# A helical minibinder against a Rhodobacterales single-strand binding protein

A tyrosine stands out at this site, set where a helical stretch near the target's C-terminus meets a patch of strands. The target is a single-strand binding protein family protein from Rhodobacterales, and the binder was a helical miniprotein of 85 residues. All structures and binding effects described here were computed, and none was measured.

Target sequence: MKTFANYEIVGRVGQLKEGNGVLRITIAAEYGRKDNNGTFQSKPFWNEVNIWNENVIKWAKENVGPGDIVRSVGTIRQEQWEDPRTGETRYGVTLSSESFDNYSHEVRRQVARQAG

Starting binder: SKKEEAMVDVAIKFLQEGEKTPDSEEQFFYLLSIISLLFELAQNKKHRKRILKALRQSYRSYEKKKNRDVAANLMVYIERVEKLS

Predicted structure:
């Protein structure tokens, strides 16, 4: 059996940051739980996904914007590095997107096409 | 513009067609995207009343079907459109 670690995020886009051959996109996904009164509460949590494919980056820069409803599926990797300022070992989680869909863009595209 | 007015018409049509489409996870995200588009189009005051009417009609439809997730999201956006005034 082949091993793997994957994520799936469906949420709303926050911001896009490009640099060093990668496009980083923050996505808000909501998690809910009951509070002490039994009332259901939902709270947004932000995750950053990384897009490395040059063609997907070009597409996303043109077609993904804040507030868009998107789906990203990819790999989870905990990585380790040294803090260049202090020399301390740091750990972070890298989410690398292998599939990125934009529901908001598709709806805009379909509506615009039918509108003429 | 004429193009923007036609886009409002088509987006409302898509909202109404969604009311007749079986529920699914993909359909839910599609519906949220239509509702979000209608909110953006409602930034133009010219379209606001027509969009608000369509959102309210859709809300009643999903509430009747007991689709609480879609109905709740419609209510959030109805309130947001109302606050634009």
């Amino acid at each position: 059996m082949k091993t793997f670690a994957n994520y799936e995020i469906v949420g709303r886009v926050g911001q896009l940051k490009e640099g060093n051959g990668v496009l980083r996109i923050t996505i808000a996904a909501e998690y809910g739980r009951k509070d002490n009164n039994g009332t259901f509460q939902s709270k947004p949590f932000w995750n950053e996904v990384n897009i490395w494919n040059e063609n997907v980056i070009k597409w996303a820069k043109e077609n993904v914007g804040p507030g868009d409803i998107v789906r990203s599926v990819g790999t989870i990797r905990q990585e380790q590095w040294e803090d260049p300022r202090t020399g301390e070992t740091r750990y972070g989680v890298t989410l690398s997107s292998e599939s990125f869909d934009n529901y908001s863009h598709e709806v805009r595209r379909q509506v615009a096409r039918q509108a003429g | 513009s004429k193009k923007e007015e036609a886009m409002v018409d088509v987006a409302i049509k898509f909202l109404q067609e969604g009311e007749k489409t079986p529920d699914s996870e993909e359909q839910f995200f599609y519906l949220l995207s239509i509702i979000s588009l209608l909110f953006e189009l409602a930034q133009n005051k010219k379209h606001r009343k027509r969009i608000l009417k369509a959102l309210r009609q859709s809300y009643r439809s999903y509430e009747k079907k007991k689709n609480r997730d879609v109905a709740a999201n419609l209510m959030v956006y109805i309130e947001r459109v109302e606050k634009l005034s």

That tyrosine, target Y103, lay against binder E26, F29 and S33 in the starting model. Binder helix 1 ran along target Q110, V111, A112, Q114 and A115. Helix 2 covered target Y103, S104, V107 and R108 and reached strand residues V10, R12 and I69, while Y77 on helix 4 hydrogen-bonded to target R12. Each trial made one edit to the baseline, meaning the best design up to that point.

## The start of helix 2, and helix 4

Predicted binding to the target improved after E25R. The original glutamate, early in binder helix 2, had no steady contact with the target, whereas the arginine formed a salt bridge with target E8. It also came close to target R71, a like charge. The likely reading is that pairing with E8 outweighed any repulsion from R71. The edit was carried into the baseline.

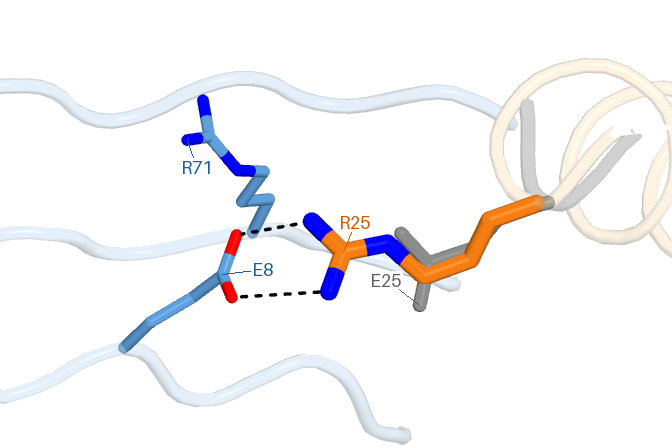
E25R beside target E8 and R71, with the old side chain in gray, the new one in orange and the target's residues in blue. In every panel, a dashed line is a polar contact in that particular model; the description keeps to bonds found in a majority of the models.

Introduced into this baseline, D69E was a neutral change for predicted binding. Neither aspartate nor the longer glutamate at this helix 4 position held a contact with the target. Binder K3 lost its contact with target A115, at no apparent cost. The baseline kept D69.

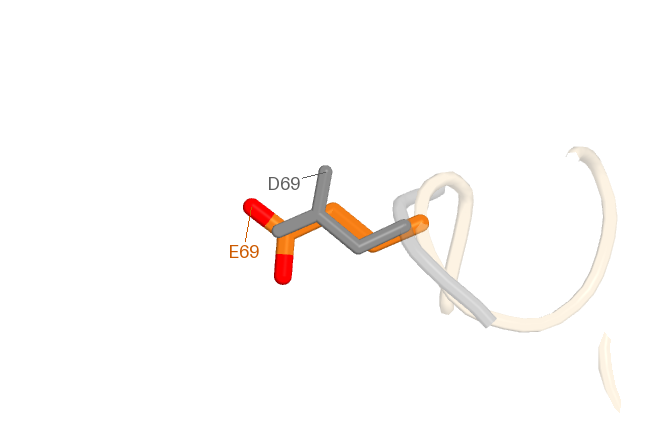
D69E, with no target residue near enough to be drawn.

## The middle of helix 2, and helix 4

Carrying S33Q, the binder was predicted to attach much less firmly. Serine 33 sat in the middle of helix 2, against target Y103 and V107. Glutamine kept those neighbors and extended to target I69, but the surrounding interface shifted. Binder E26 lost its hydrogen bond to Y103, F14 left target Q110 and K3 left target A115. New contacts from binder M7, F29 and L37 did not compensate. The longer side chain probably needed more room than this spot offered, and the serine stayed.

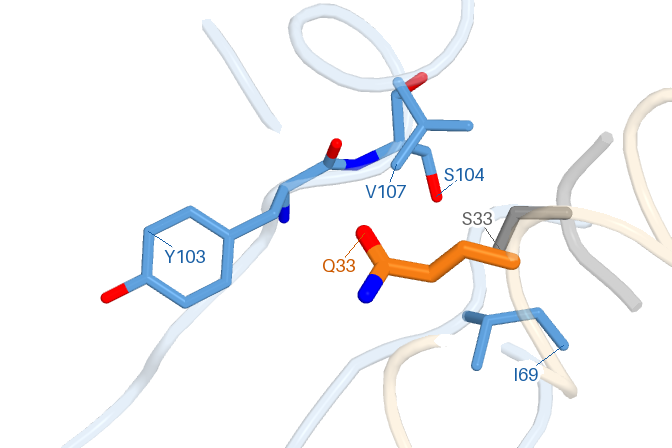
S33Q among target I69, Y103, S104 and V107.

The L32F variant came out about level with the baseline in predicted affinity. Leucine only grazed target I69, and phenylalanine did no more. Elsewhere, binder Y30 picked up contact with target Y103 and binder S36 hydrogen-bonded to target R12, while the hydrogen bonds from E26 to Y103 and from Y30 to target Q110 disappeared. The ring apparently found little extra surface to cover, and it was not adopted.

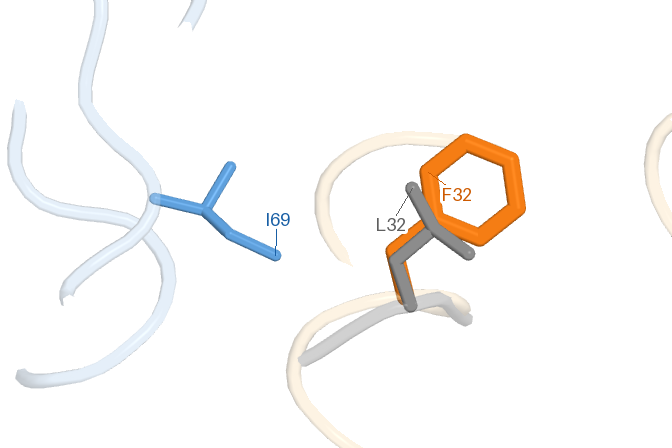
L32F next to target I69.

Introducing S33I sharply decreased the binder's predicted affinity. Isoleucine touched target I69 and S104 as well as the serine's partners, Y103 and V107. Helix 1 rearranged too: binder A11 came off target V111, M7 reached target A112, and K3 moved from target A115 to G116. A hydrophobic side chain might seem suited to these largely nonpolar neighbors, but the result suggested that bulk mattered more than polarity here. The edit was dropped.

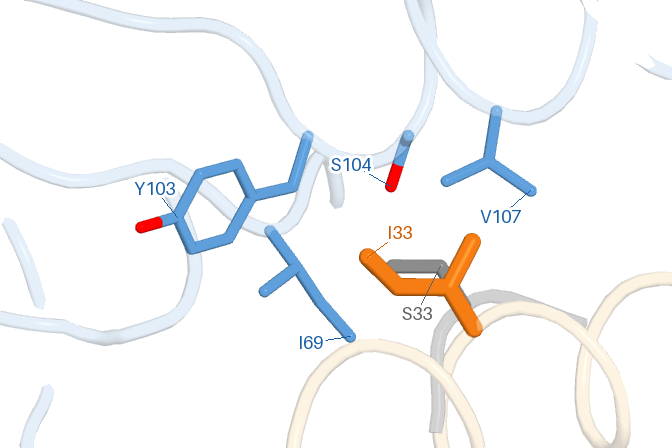
S33I with target I69, Y103, S104 and V107 around it.

Predicted binding was greatly reduced after S33E. The modelling did not settle on a reliable arrangement of the complex, so the glutamate's contacts could not be compared with the serine's against target Y103 and V107. Excess size would again be a plausible cause, perhaps compounded by the cost of burying a charge. The baseline was unchanged.

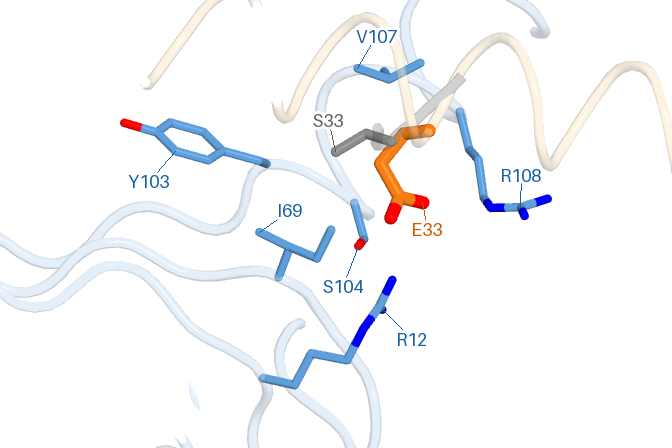
S33E, shown with target R12, I69, Y103, S104, V107 and R108.

R68Q, introduced on binder helix 4, proved a neutral change in the predictions. The arginine had no lasting contact with the target, and the glutamine made none either. Removing this positive charge seemed to matter little, and R68 was retained.

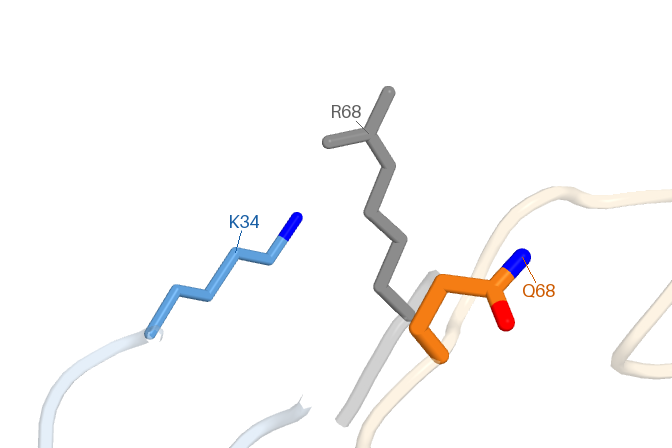
R68Q, with target K34 drawn nearby.

## Helix 1 along the target's C-terminal helix

With V10L, the binder was expected to hold the target far less firmly. Binder V10 had nestled against target V111, Q114 and A115. Leucine kept Q114 and A115 but lost V111. The losses spread along helix 1, as binder K3 and M7 left A115 and binder A11 left V111. Leucine reaches farther from the backbone than valine and may have propped the two helices apart. The valine stayed.

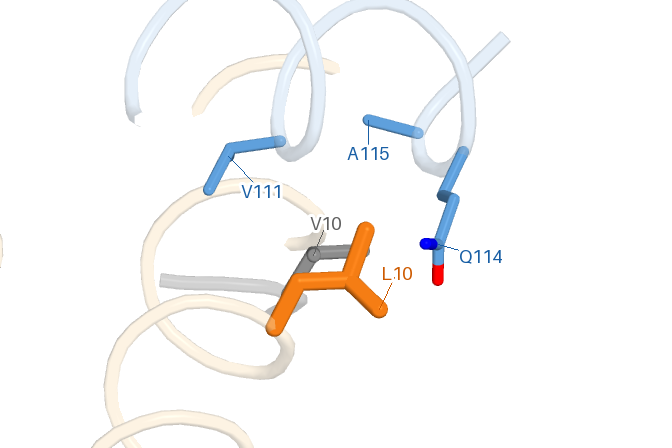
Binder edit V10L facing target V111, Q114 and A115.

The A11I variant showed a loss of predicted affinity. Isoleucine rested on target V111 just as alanine had, so the added bulk brought no new partner. Binder K3, A6 and M7 all lost contact with target A115, although binder S36 gained a hydrogen bond to target R12. The larger side chain seems to have lifted the start of helix 1 away from the target. It was not carried forward.

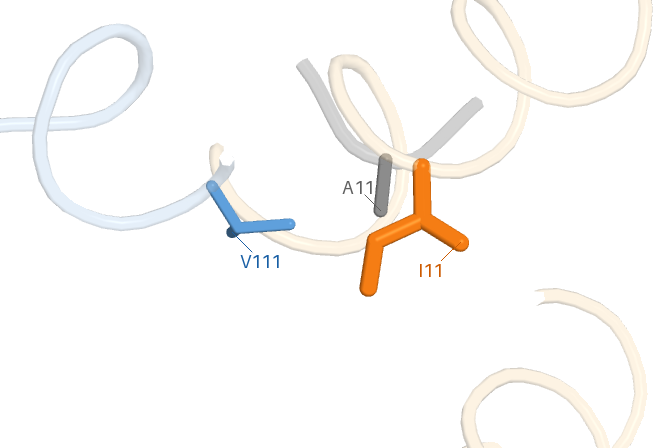
A11I against target V111.

## Along the face of helix 2

Introducing R25I decreased the predicted affinity. The arginine's salt bridge with target E8 disappeared, and isoleucine made no stable contact in its place. Neighboring binder E26 lost both its hydrogen bond and its packing with target Y103, while F29 gained target I69 and K3 gained target G116. Removing the like charge beside target R71 was evidently not enough to offset the losses. Together with E25R, this pointed to the charge pair with E8 as the value of position 25. The arginine remained.

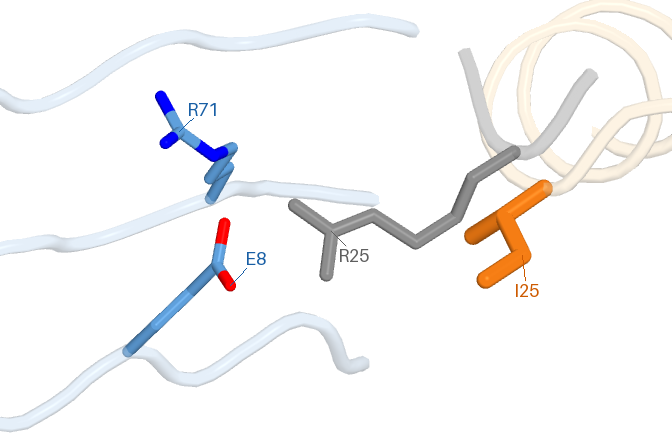
R25I near target E8 and R71.

Predicted binding was essentially unchanged after Y30M. The tyrosine lay on target V107 and hydrogen-bonded to target Q110. Methionine kept V107, gave up that hydrogen bond and added contact with target Y103, while binder K3 gained a hydrogen bond to the backbone of target G116. The exchange looked roughly even, suggesting that covering V107 did not require a ring. The baseline kept Y30.

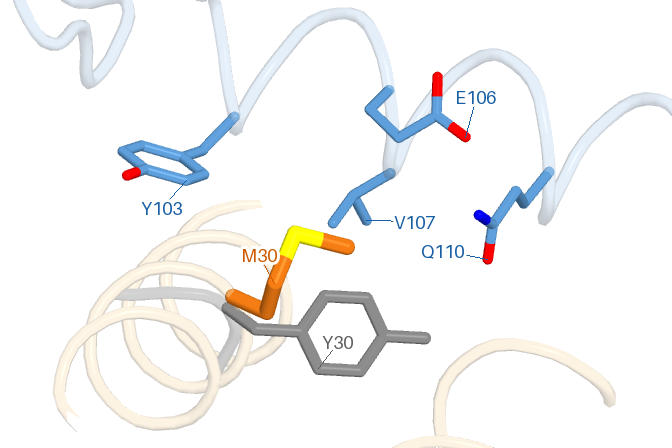
Y30M alongside target Y103, E106, V107 and Q110.

Introduced into the baseline, S36D was an improvement for predicted binding. Serine 36, about one turn along helix 2 from S33, only brushed target R12 in the baseline, though it had hydrogen-bonded to it in some other models. Aspartate formed a salt bridge with that arginine. A short carboxylate plausibly turned a marginal polar contact into a firmer one with little added bulk. Binder K3 lost its contact with target A115, but the design still came out ahead, and S36D joined E25R in the baseline.

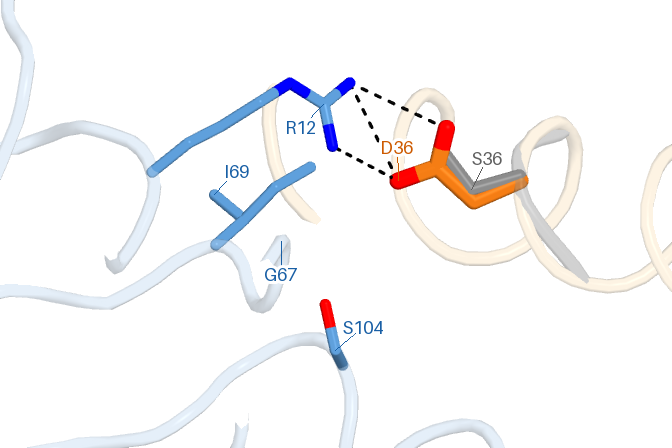
S36D with target R12, G67, I69 and S104.

Carrying S33T, the binder was predicted to attach less firmly. In this baseline the serine lay against target Y103 and V107 and hydrogen-bonded to the backbone of target S104. Threonine touched all of these and target I69, but lacked the hydrogen bond despite keeping a hydroxyl. Binder E26 lost its hold on Y103, and A11 lost target V111. Even one extra methyl group appeared to crowd the site, though the penalty was milder than with glutamine, isoleucine or glutamate. The serine was kept.

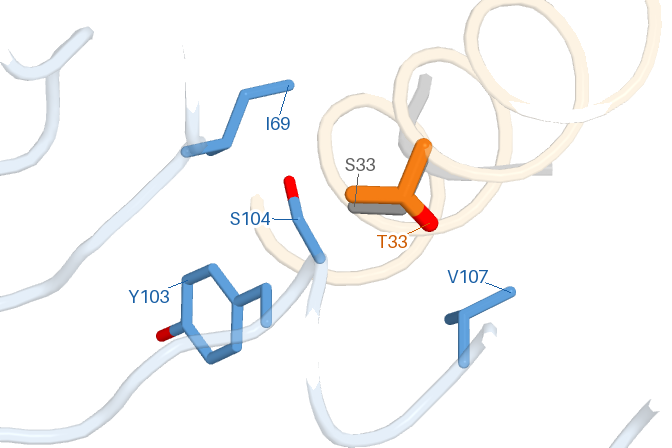
S33T surrounded by target I69, Y103, S104 and V107.

## The margins on helices 1 and 4

The D69E variant, now built on E25R+S36D, again matched the baseline in predicted affinity. Neither acidic side chain engaged the target. This time binder K3 gained the contact with target A115 that it had lost in the earlier D69E trial, which suggested that this contact came and went with little consequence. The edit was left out.

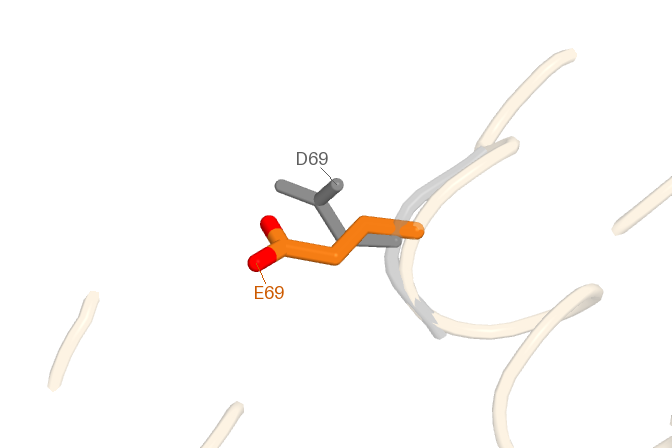
D69E in the E25R+S36D binder, with no target residue within drawing range.

Introducing K3R left the predicted affinity about where it was. The lysine, at the tip of helix 1, only skimmed target A112, A115 and G116. Arginine hydrogen-bonded to the backbone of A112, while binder A11 lost contact with target V111. A hydrogen bond at such an exposed end may be worth little, or the lost packing may have cancelled it. K3 stayed.

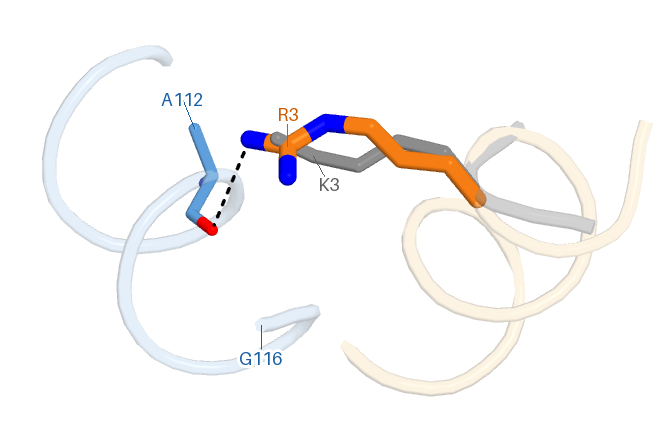
K3R near target A112 and G116.

Predicted binding showed no real change after V76K. Although this helix 4 position adjoins binder Y77, neither valine nor lysine made a persistent contact with the target. The added charge had no evident partner, and the edit was not kept.

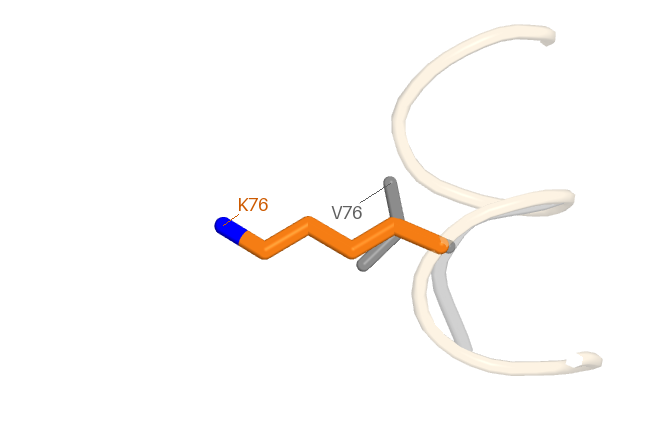
V76K, with no target residue close enough to appear.

## The resulting interface

The best design was E25R+S36D. It was predicted to bind better than the starting binder, and its interface was modelled with confidence.

Final binder: SKKEEAMVDVAIKFLQEGEKTPDSREQFFYLLSIIDLLFELAQNKKHRKRILKALRQSYRSYEKKKNRDVAANLMVYIERVEKLS

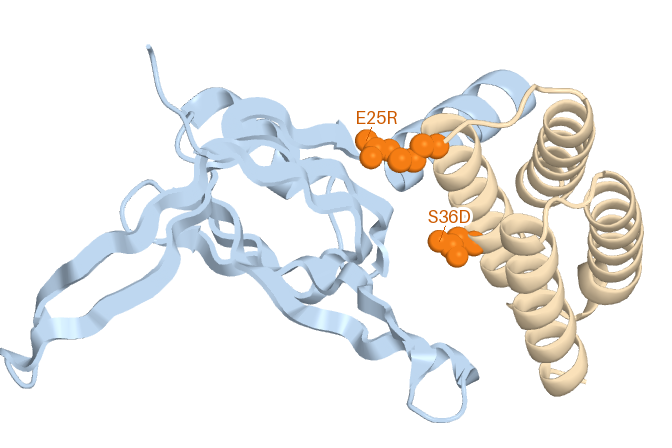
The whole final complex, with the target in pale blue, the binder in pale orange and the side chains that differ from the start as orange spheres.

The predictions favored a close-fitting, largely nonpolar center with complementary charges around it. Binder A6, M7, V10, A11 and F14 covered the target helix around V111, Q114 and A115. Binder E26, F29, Y30, S33 and I34 covered target Y103 and V107, with L32 on target I69 and L37 on V111. The improvements came from a long positive side chain at binder position 25, facing target E8, and a short negative one at position 36, facing target R12. The final model also paired binder E40 with target R108 and Y77 with R12, though neither binder position was edited.

In the center, the predictions favored keeping serine at binder position 33, valine at 10 and alanine at 11. Every larger replacement tried at these positions fared worse, even when it touched more of the target, so added bulk there is the main thing to avoid, along with giving up the positive charge at 25. Position 30 tolerated methionine and position 32 phenylalanine, while the edits at 3, 68, 69 and 76 offered no predicted benefit.